# Side-chain replacements in a minibinder against SlyA

The target is the transcriptional regulator SlyA from *Rhodoplanes serenus*.

Target sequence: MIIDDNDKGLGFLIAETARLHRKLLDRRLQPFGLTRAQWAVLAVLVRRDGRTQSEIAEELEIEKPTAGRLLDHLEQLAWIERRPTPADRRVWRVHIPPAARPRIAAVADVVRDTRHVMVQGLSADQQLLLVRQLGAIKTNMVAALGEAAGDPG

Starting binder sequence: DEDEDESAFDDFFYLDEILELIRLLYKQLRASGMPNEEAKEEAKEEFRDLFKDSSPKIMSLIEELIEAVAEKGADSKDVFESIFEDLAEKAQ

Predicted structure:
Amino acid sequence: MIIDDNDKGLGFLIAETARLHRKLLDRRLQPFGLTRAQWAVLAVLVRRDGRTQSEIAEELEIEKPTAGRLLDHLEQLAWIERRPTPADRRVWRVHIPPAARPRIAAVADVVRDTRHVMVQGLSADQQLLLVRQLGAIKTNMVAALGEAAGDPG
Amino acid sequence: DEDEDESAFDDFFYLDEILELIRLLYKQLRASGMPNEEAKEEAKEEFRDLFKDSSPKIMSLIEELIEAVAEKGADSKDVFESIFEDLAEKAQ
């Protein structure tokens, strides 16, 4: 019996590695009480503290109520604080309090380590080749979805 | 409502991984003898191809990160650590 290596399920491996990667990230964030979505919000604020909820929602390309719920949870856990804008008291700016900064740095270390675990045993050249190959696959898939589905409103 | 599509969140969640890829690519281009400005523009072109169907905001941030890597060097901790480790310093 001859088994073609192309029959080993490239689509299966893409799906399974994506699932395991997200599972590992969730596990590594759990001790901090954070979801992946909450960490994304913190990462935005790390770069640009003092953003409004609307500016955060716009940058993450999510609805304002969704950003509000994420910020509420982060505030409940003391990762952020909201301060009213002096010129317009209905506009709140979101800040990372000094007490939260060491914890955020610790999360960043854990997230970075997850990447190192994932690529262990791959050289820099192998990592770049893999990224380029996955990029080509992504391009093909996006094109196919645009042709088949049209652009839903 | 469970329409919590994580695609936009995933882009921003993985920014540290994207920065590492930028560092690896820029280092490879410079090691091949490409001058700094050329390596920077080549890296931008490659990431434009990789992320052409992604959010325009994430692509703008990626180009900003490429500029920072080119200014500070591919092996500089300042680019990696300015987002995360500067927070720890400011909390001291």

All structures and binding outcomes here are model predictions, and experiments could show otherwise.

## Trial 1

Ile83Arg, Phe84Leu and Ala91Thr, in binder helix 4, leave predicted binding about level with the starting design, which remains the reference. Arg83 turns a marginal contact into packing against target Val46 and Arg47, with a hydrogen bond to the latter's backbone. Leu84 reaches target Val46, Ile104 and Ala105, where phenylalanine had no lasting contact, and Thr91 hydrogen-bonds to target Arg101. The added contacts do not explain the lack of gain.

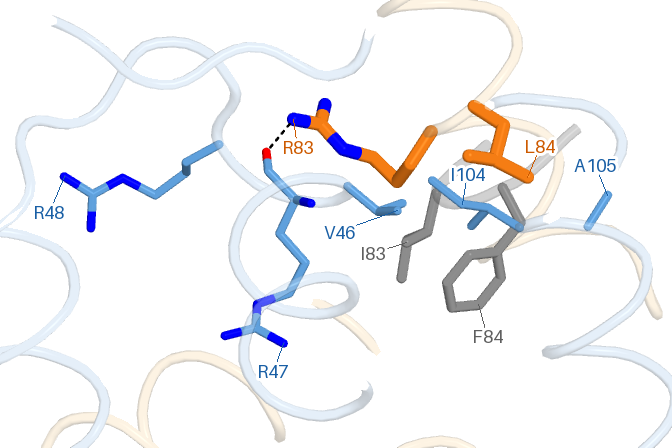
Phe84Leu and Ile83Arg near target Val46, Arg47, Ile104 and Ala105, with old side chains in gray, new ones in orange and target residues in blue. Each close-up shows one of several predicted models, with close polar atoms joined by dashes; the text goes by what most predictions agree on, which may be fewer bonds.

## Trial 2

With Phe12Ile, Phe13Gln and Tyr14Met, the binder is predicted to bind far worse. In the reference, these helix 1 rings cover largely nonpolar target surface: Phe12 at Val44 and Leu60, Phe13 at Leu25, Leu29 and Trp39, and Tyr14 at His21 and Leu25. The variant has no reliable binding pose, possibly because too much aromatic packing disappears at once.

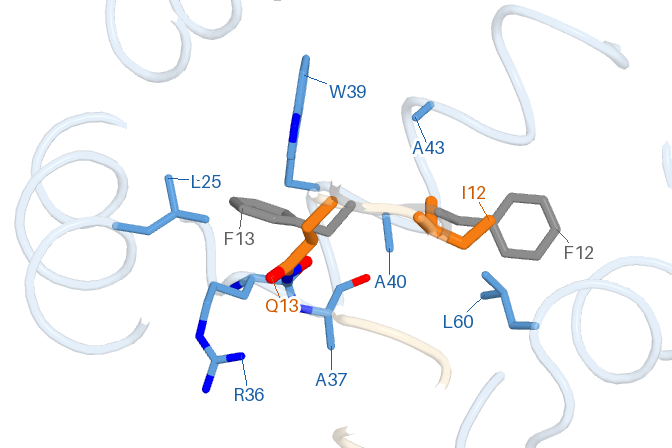
Phe13Gln and Phe12Ile near target Leu25, Trp39, Ala40 and Leu60.

## Trial 3

Asp10Glu and Phe80Leu are computed to be roughly neutral. The longer Glu10 forms a salt bridge with target Arg36, which aspartate only grazed. Leu80 gives up the ring's packing against target Arg112, which now pairs with binder Asp78. Gains and losses may cancel.

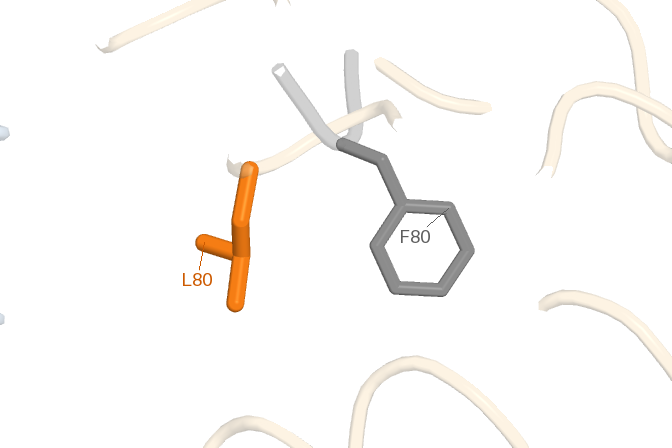
Phe80Leu, with no target residue close enough to be drawn.

## Trial 4

Phe13Val, Glu17Asp and Glu64Leu make little difference to expected affinity. The smaller Val13 leaves target Leu25, Leu29 and Trp39 and rests against Arg36 and Ala40, so a ring appears dispensable here. Asp17 exchanges a hydrogen bond to target His21 for a salt bridge with Arg115. Leu64, in helix 3, loses only a faint contact with target Arg48.

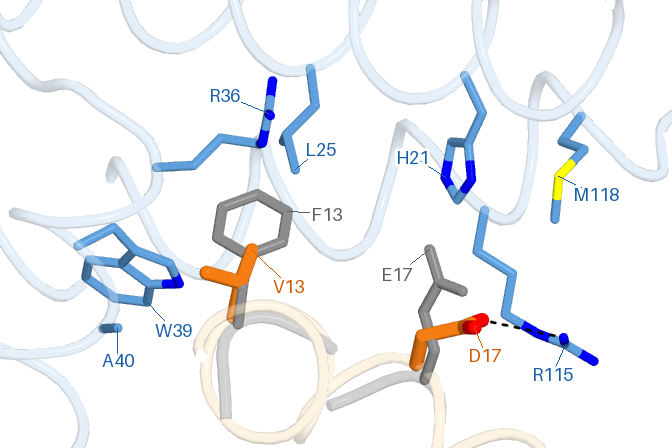
Phe13Val and Glu17Asp near target His21, Arg36, Ala40 and Arg115.

## Trial 5

Phe9Lys, Glu17Arg and Phe84Tyr come out far behind in the prediction. No dependable pose emerges, so any explanation rests on the reference. Lys9 would bring a charge to the nonpolar target patch of Ala37, Ala40, Leu60 and Ile62 that phenylalanine covers. Arg17 would face a like charge in target Arg115. Either could be costly, whereas Phe84 has no stable target contact to lose.

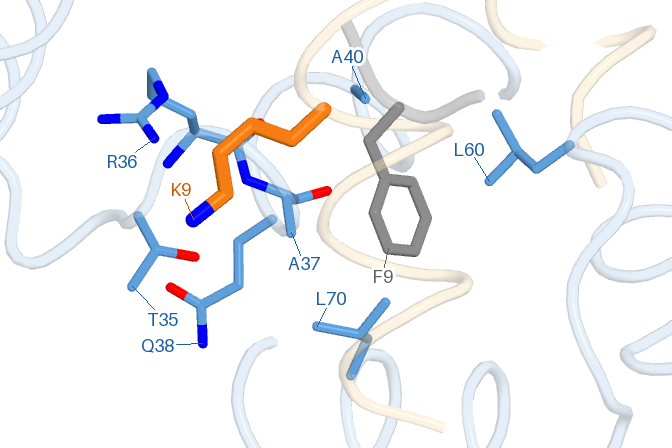
Phe9Lys near target Ala37, Ala40, Leu60 and Leu70.

## Trial 6

Asp10Ile, Glu17Leu and Phe80Asn are expected to reduce affinity sharply. The variant cannot be placed on the target with confidence. Leucine cannot make the hydrogen bond from Glu17 to target His21, and it removes a negative charge beside target Arg115. That is a plausible cause, although the binder also loses an acid near target Arg36 and a ring against Arg112.

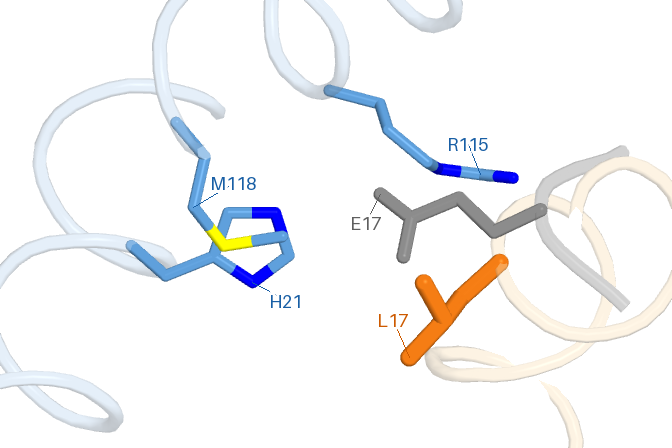
Glu17Leu near target His21, Arg115 and Met118.

## Trial 7

Predicted binding is essentially unchanged by Asp10Phe and Glu20Asp. Phe10 makes no lasting target contact, suggesting that position 10 does not require an acid. Asp20 still lies against target Arg115 and adds a salt bridge to it, while binder Ser54 loses its hydrogen bond to target Lys138. The starting design is still the reference.

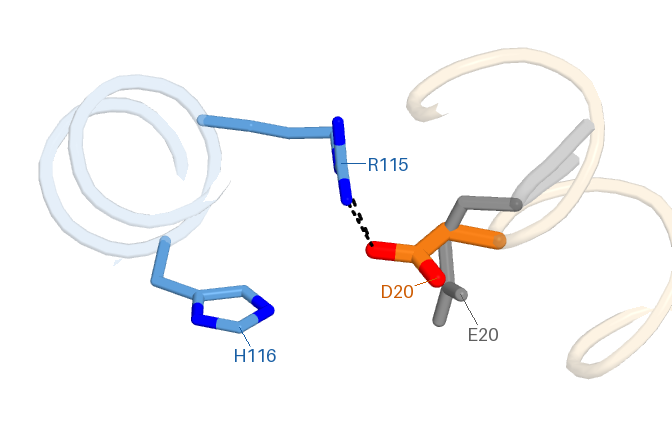
Glu20Asp near target Arg115 and His116.

## Trial 8

The pair Leu24Phe and Leu50Ala is computed to be strongly unfavorable. In the reference, Leu24 of helix 1 packs against target Gln127 and Leu128, and Leu50 of helix 2 against target Val131. No convincing pose remains. The ring may crowd this helical surface of the target, or alanine may leave a gap over it.

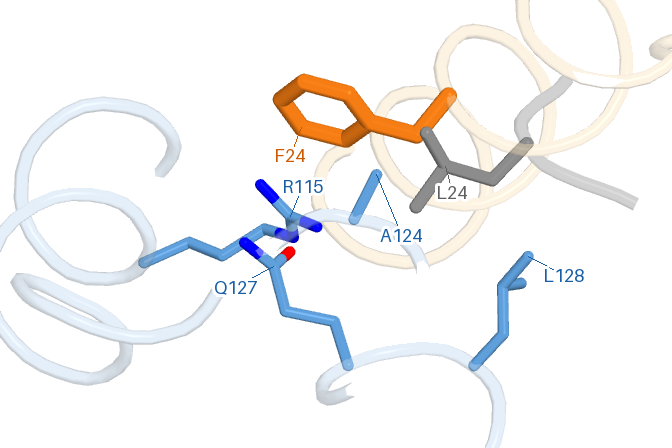
Leu24Phe near target Ala124, Gln127 and Leu128.

## Trial 9

Phe13Val and Gln28Lys come out ahead in the prediction, and this variant becomes the reference. Val13 again sits against target Arg36 and Ala40, now with a backbone hydrogen bond to Trp39. Neighboring binder residues Phe12 and Asp16 gain packing on target Ala40 and Ala108, respectively, perhaps because helix 1 settles closer.

Lys28 replaces glutamine's hydrogen bonds to target Asp125 and Arg132 with a salt bridge to Asp125. It keeps contact with target Leu128 but lies near the like-charged Arg132. Val13 brought no gain with different partners in trial 4, and neither replacement can be credited alone.

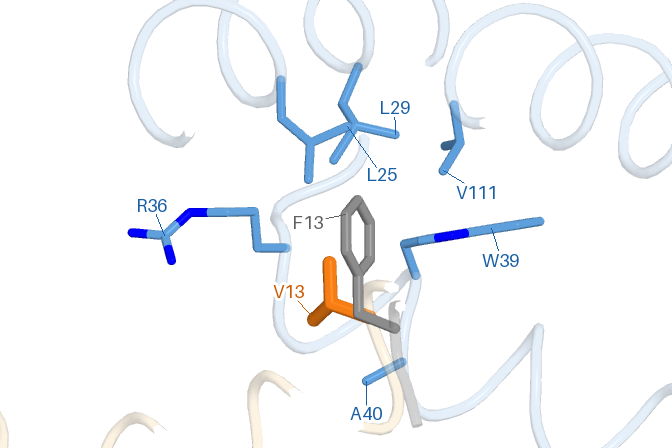
Phe13Val near target Leu25, Arg36, Trp39 and Ala40.

## Trial 10

Phe12Met, Phe51Tyr and Glu81Arg are predicted to impair binding. Met12 contacts target Ala40, Val44, Glu59 and Leu60, just as the ring did. Tyr51, like phenylalanine, only brushes target Lys138, and Arg81 gains a salt bridge with target Asp109. Apart from binder Leu24 losing target Ala124, the contacts offer little explanation. A flexible methionine may fill its site less well than a rigid ring.

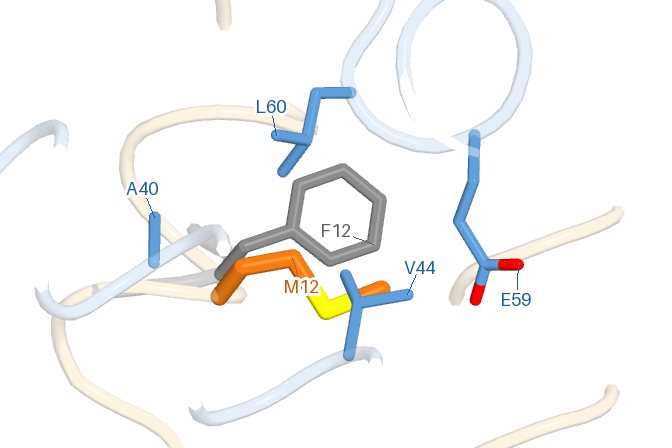
Phe12Met near target Ala40, Val44, Glu59 and Leu60.

## Trial 11

Ala8Met, Asp16Glu and Ser54Asn are expected to enhance affinity, and all are carried forward into a new reference. Met8 reaches target Glu61 and Ile62, where alanine had no stable contact. Asp16 packed only against target Ala108, whereas Glu16, one methylene longer, also lies against Val111 and Arg112 and forms salt bridges with Arg47 and Arg112. Asn54, in a loop, preserves the hydrogen bond to target Lys138. The extra reach at positions 8 and 16 probably helps, though the contributions are not separated.

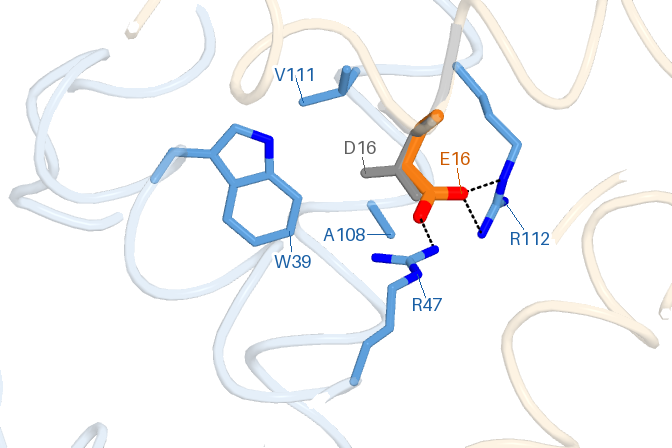
Asp16Glu near target Arg47, Ala108, Val111 and Arg112.

## Trial 12

Asp5Gly and Asp10Glu come out about even with the reference in the prediction. Position 5 stays clear of the target with either residue. Asp10 already forms a salt bridge with target Arg36 in this reference, so glutamate merely reproduces it.

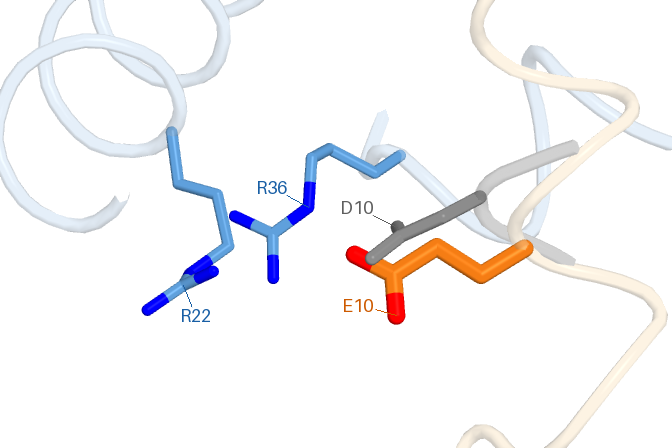
Asp10Glu near target Arg22 and Arg36.

## Trial 13

A binder carrying Phe9Ala and Lys77Ile is predicted to bind worse. Ala9 loses the ring's packing against target Ala40, Ile62 and Leu70, although binder Met8 now reaches Leu70. Binder Glu16 also loses its salt bridge with target Arg47. Lys77 was only marginally in contact with target Asp109 and Arg112, so the vacated nonpolar patch is the likelier cause, consistent with trial 5.

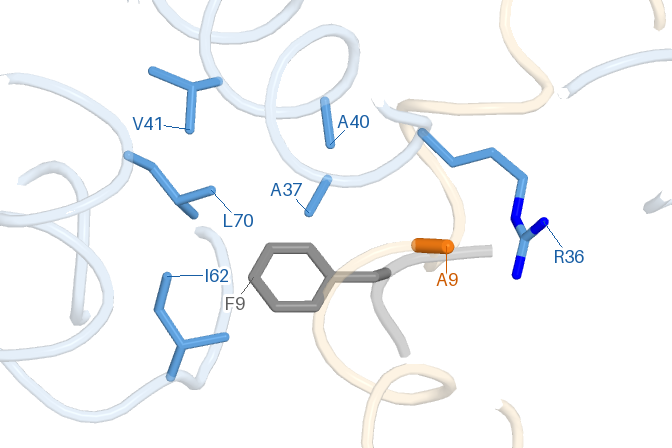
Phe9Ala near target Ala40, Ile62 and Leu70.

## Trial 14

Glu17Asp with Asp53His is predicted to impair binding severely. Asp17 forms a salt bridge with target Arg115 but loses the hydrogen bond to His21 and the packing on Val111. His53 stays against target Val142, while binder Lys52 loses its hydrogen bond to target Thr139 and binder Phe80 leaves target Ile104 and Ala105. Because Asp17 was tolerated in trial 4, the penalty may come from His53 or from the changed surrounding sequence.

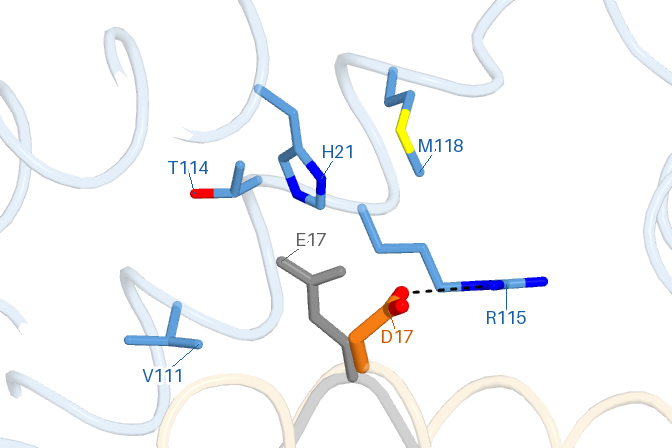
Glu17Asp near target His21, Val111 and Arg115.

## Trial 15

Phe12Met, Leu65Met and Ser76Asp are computed to be unfavorable. Met12 keeps target Ala40, Val44 and Leu60 and adds Ala43. Positions 65 and 76 lose slight contacts with target Arg47 and Arg112, respectively. Salt bridges from binder Glu16 to target Arg47 and from binder Glu64 to target Arg48 also disappear. Together with trial 10, this suggests a preference for the ring at position 12 without establishing it.

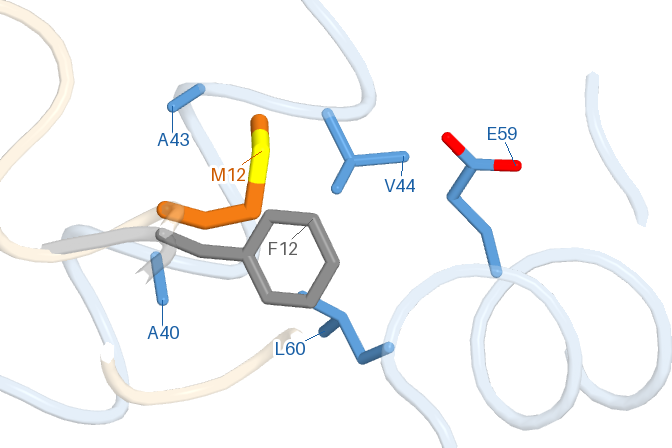
Phe12Met near target Ala40, Ala43, Val44 and Leu60.

## Trial 16

Leu50Val, Glu81Arg and Phe84Met fall far behind in the prediction. Val50 retains its contacts with target Val131 and Lys138, and Arg81 again pairs with target Asp109. Met84 keeps target Val46 but loses Arg101 and Ile104, which Phe84 covers in this reference. Binder Glu16, Lys28 and Lys52 lose contacts with target Arg47, Leu128 and Thr139, respectively. Such scattered losses may reflect a shifted fit that the added salt bridge cannot offset.

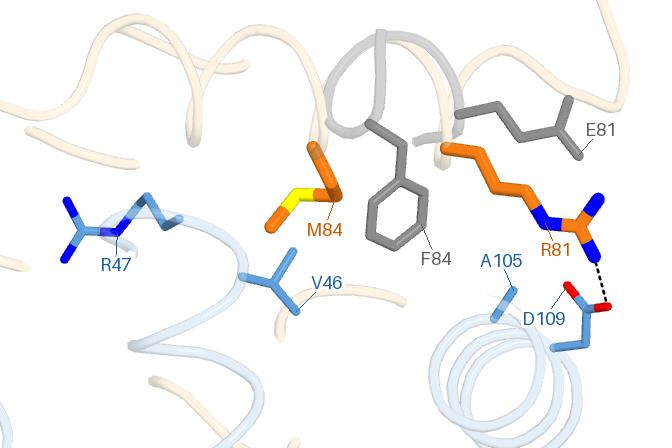
Phe84Met and Glu81Arg near target Val46, Arg47, Ala105 and Asp109.

## Final design

The best design is the trial 11 variant, which combines Ala8Met, Phe13Val, Asp16Glu, Gln28Lys and Ser54Asn. It is predicted to bind far better than the starting design, with a confidently modelled interface.

Final binder sequence: DEDEDESMFDDFVYLEEILELIRLLYKKLRASGMPNEEAKEEAKEEFRDLFKDNSPKIMSLIEELIEAVAEKGADSKDVFESIFEDLAEKAQ

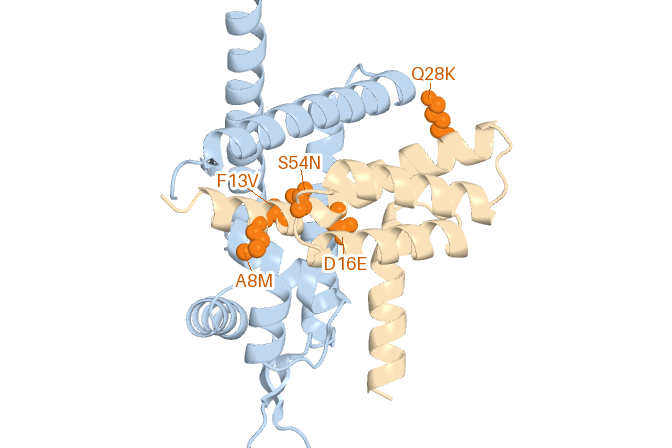
The final complex, with the target in pale blue, the binder in pale orange and side chains that differ from the start as orange spheres.

## What the predictions favor

Binder helix 1 carries most of the interface. The predictions favor large nonpolar side chains at positions 8, 9 and 12, especially rings at 9 and 12, over the target surface around Ala40, Val44, Leu60, Ile62 and Leu70. A compact valine suffices at position 13. Acids suit the basic stretch further along, with Glu16 reaching target Arg47 and Arg112, and Glu17 lying between target His21 and Arg115.

The best design also keeps binder Leu24 and Leu50 against target Leu128 and Val131, with binder Lys28 paired to target Asp125. Binder loop residues 52 and 54 supply hydrogen bonds, and Phe80 and Phe84 add packing around target Ile104.

The predictions argue against removing the ring at 9 or 12, placing a basic or nonpolar residue at 17, shrinking Leu50 or enlarging Leu24. Arg81 likewise appears only in variants predicted to bind worse, despite its salt bridge. Each of these cautions is an inference from replacements made in combination.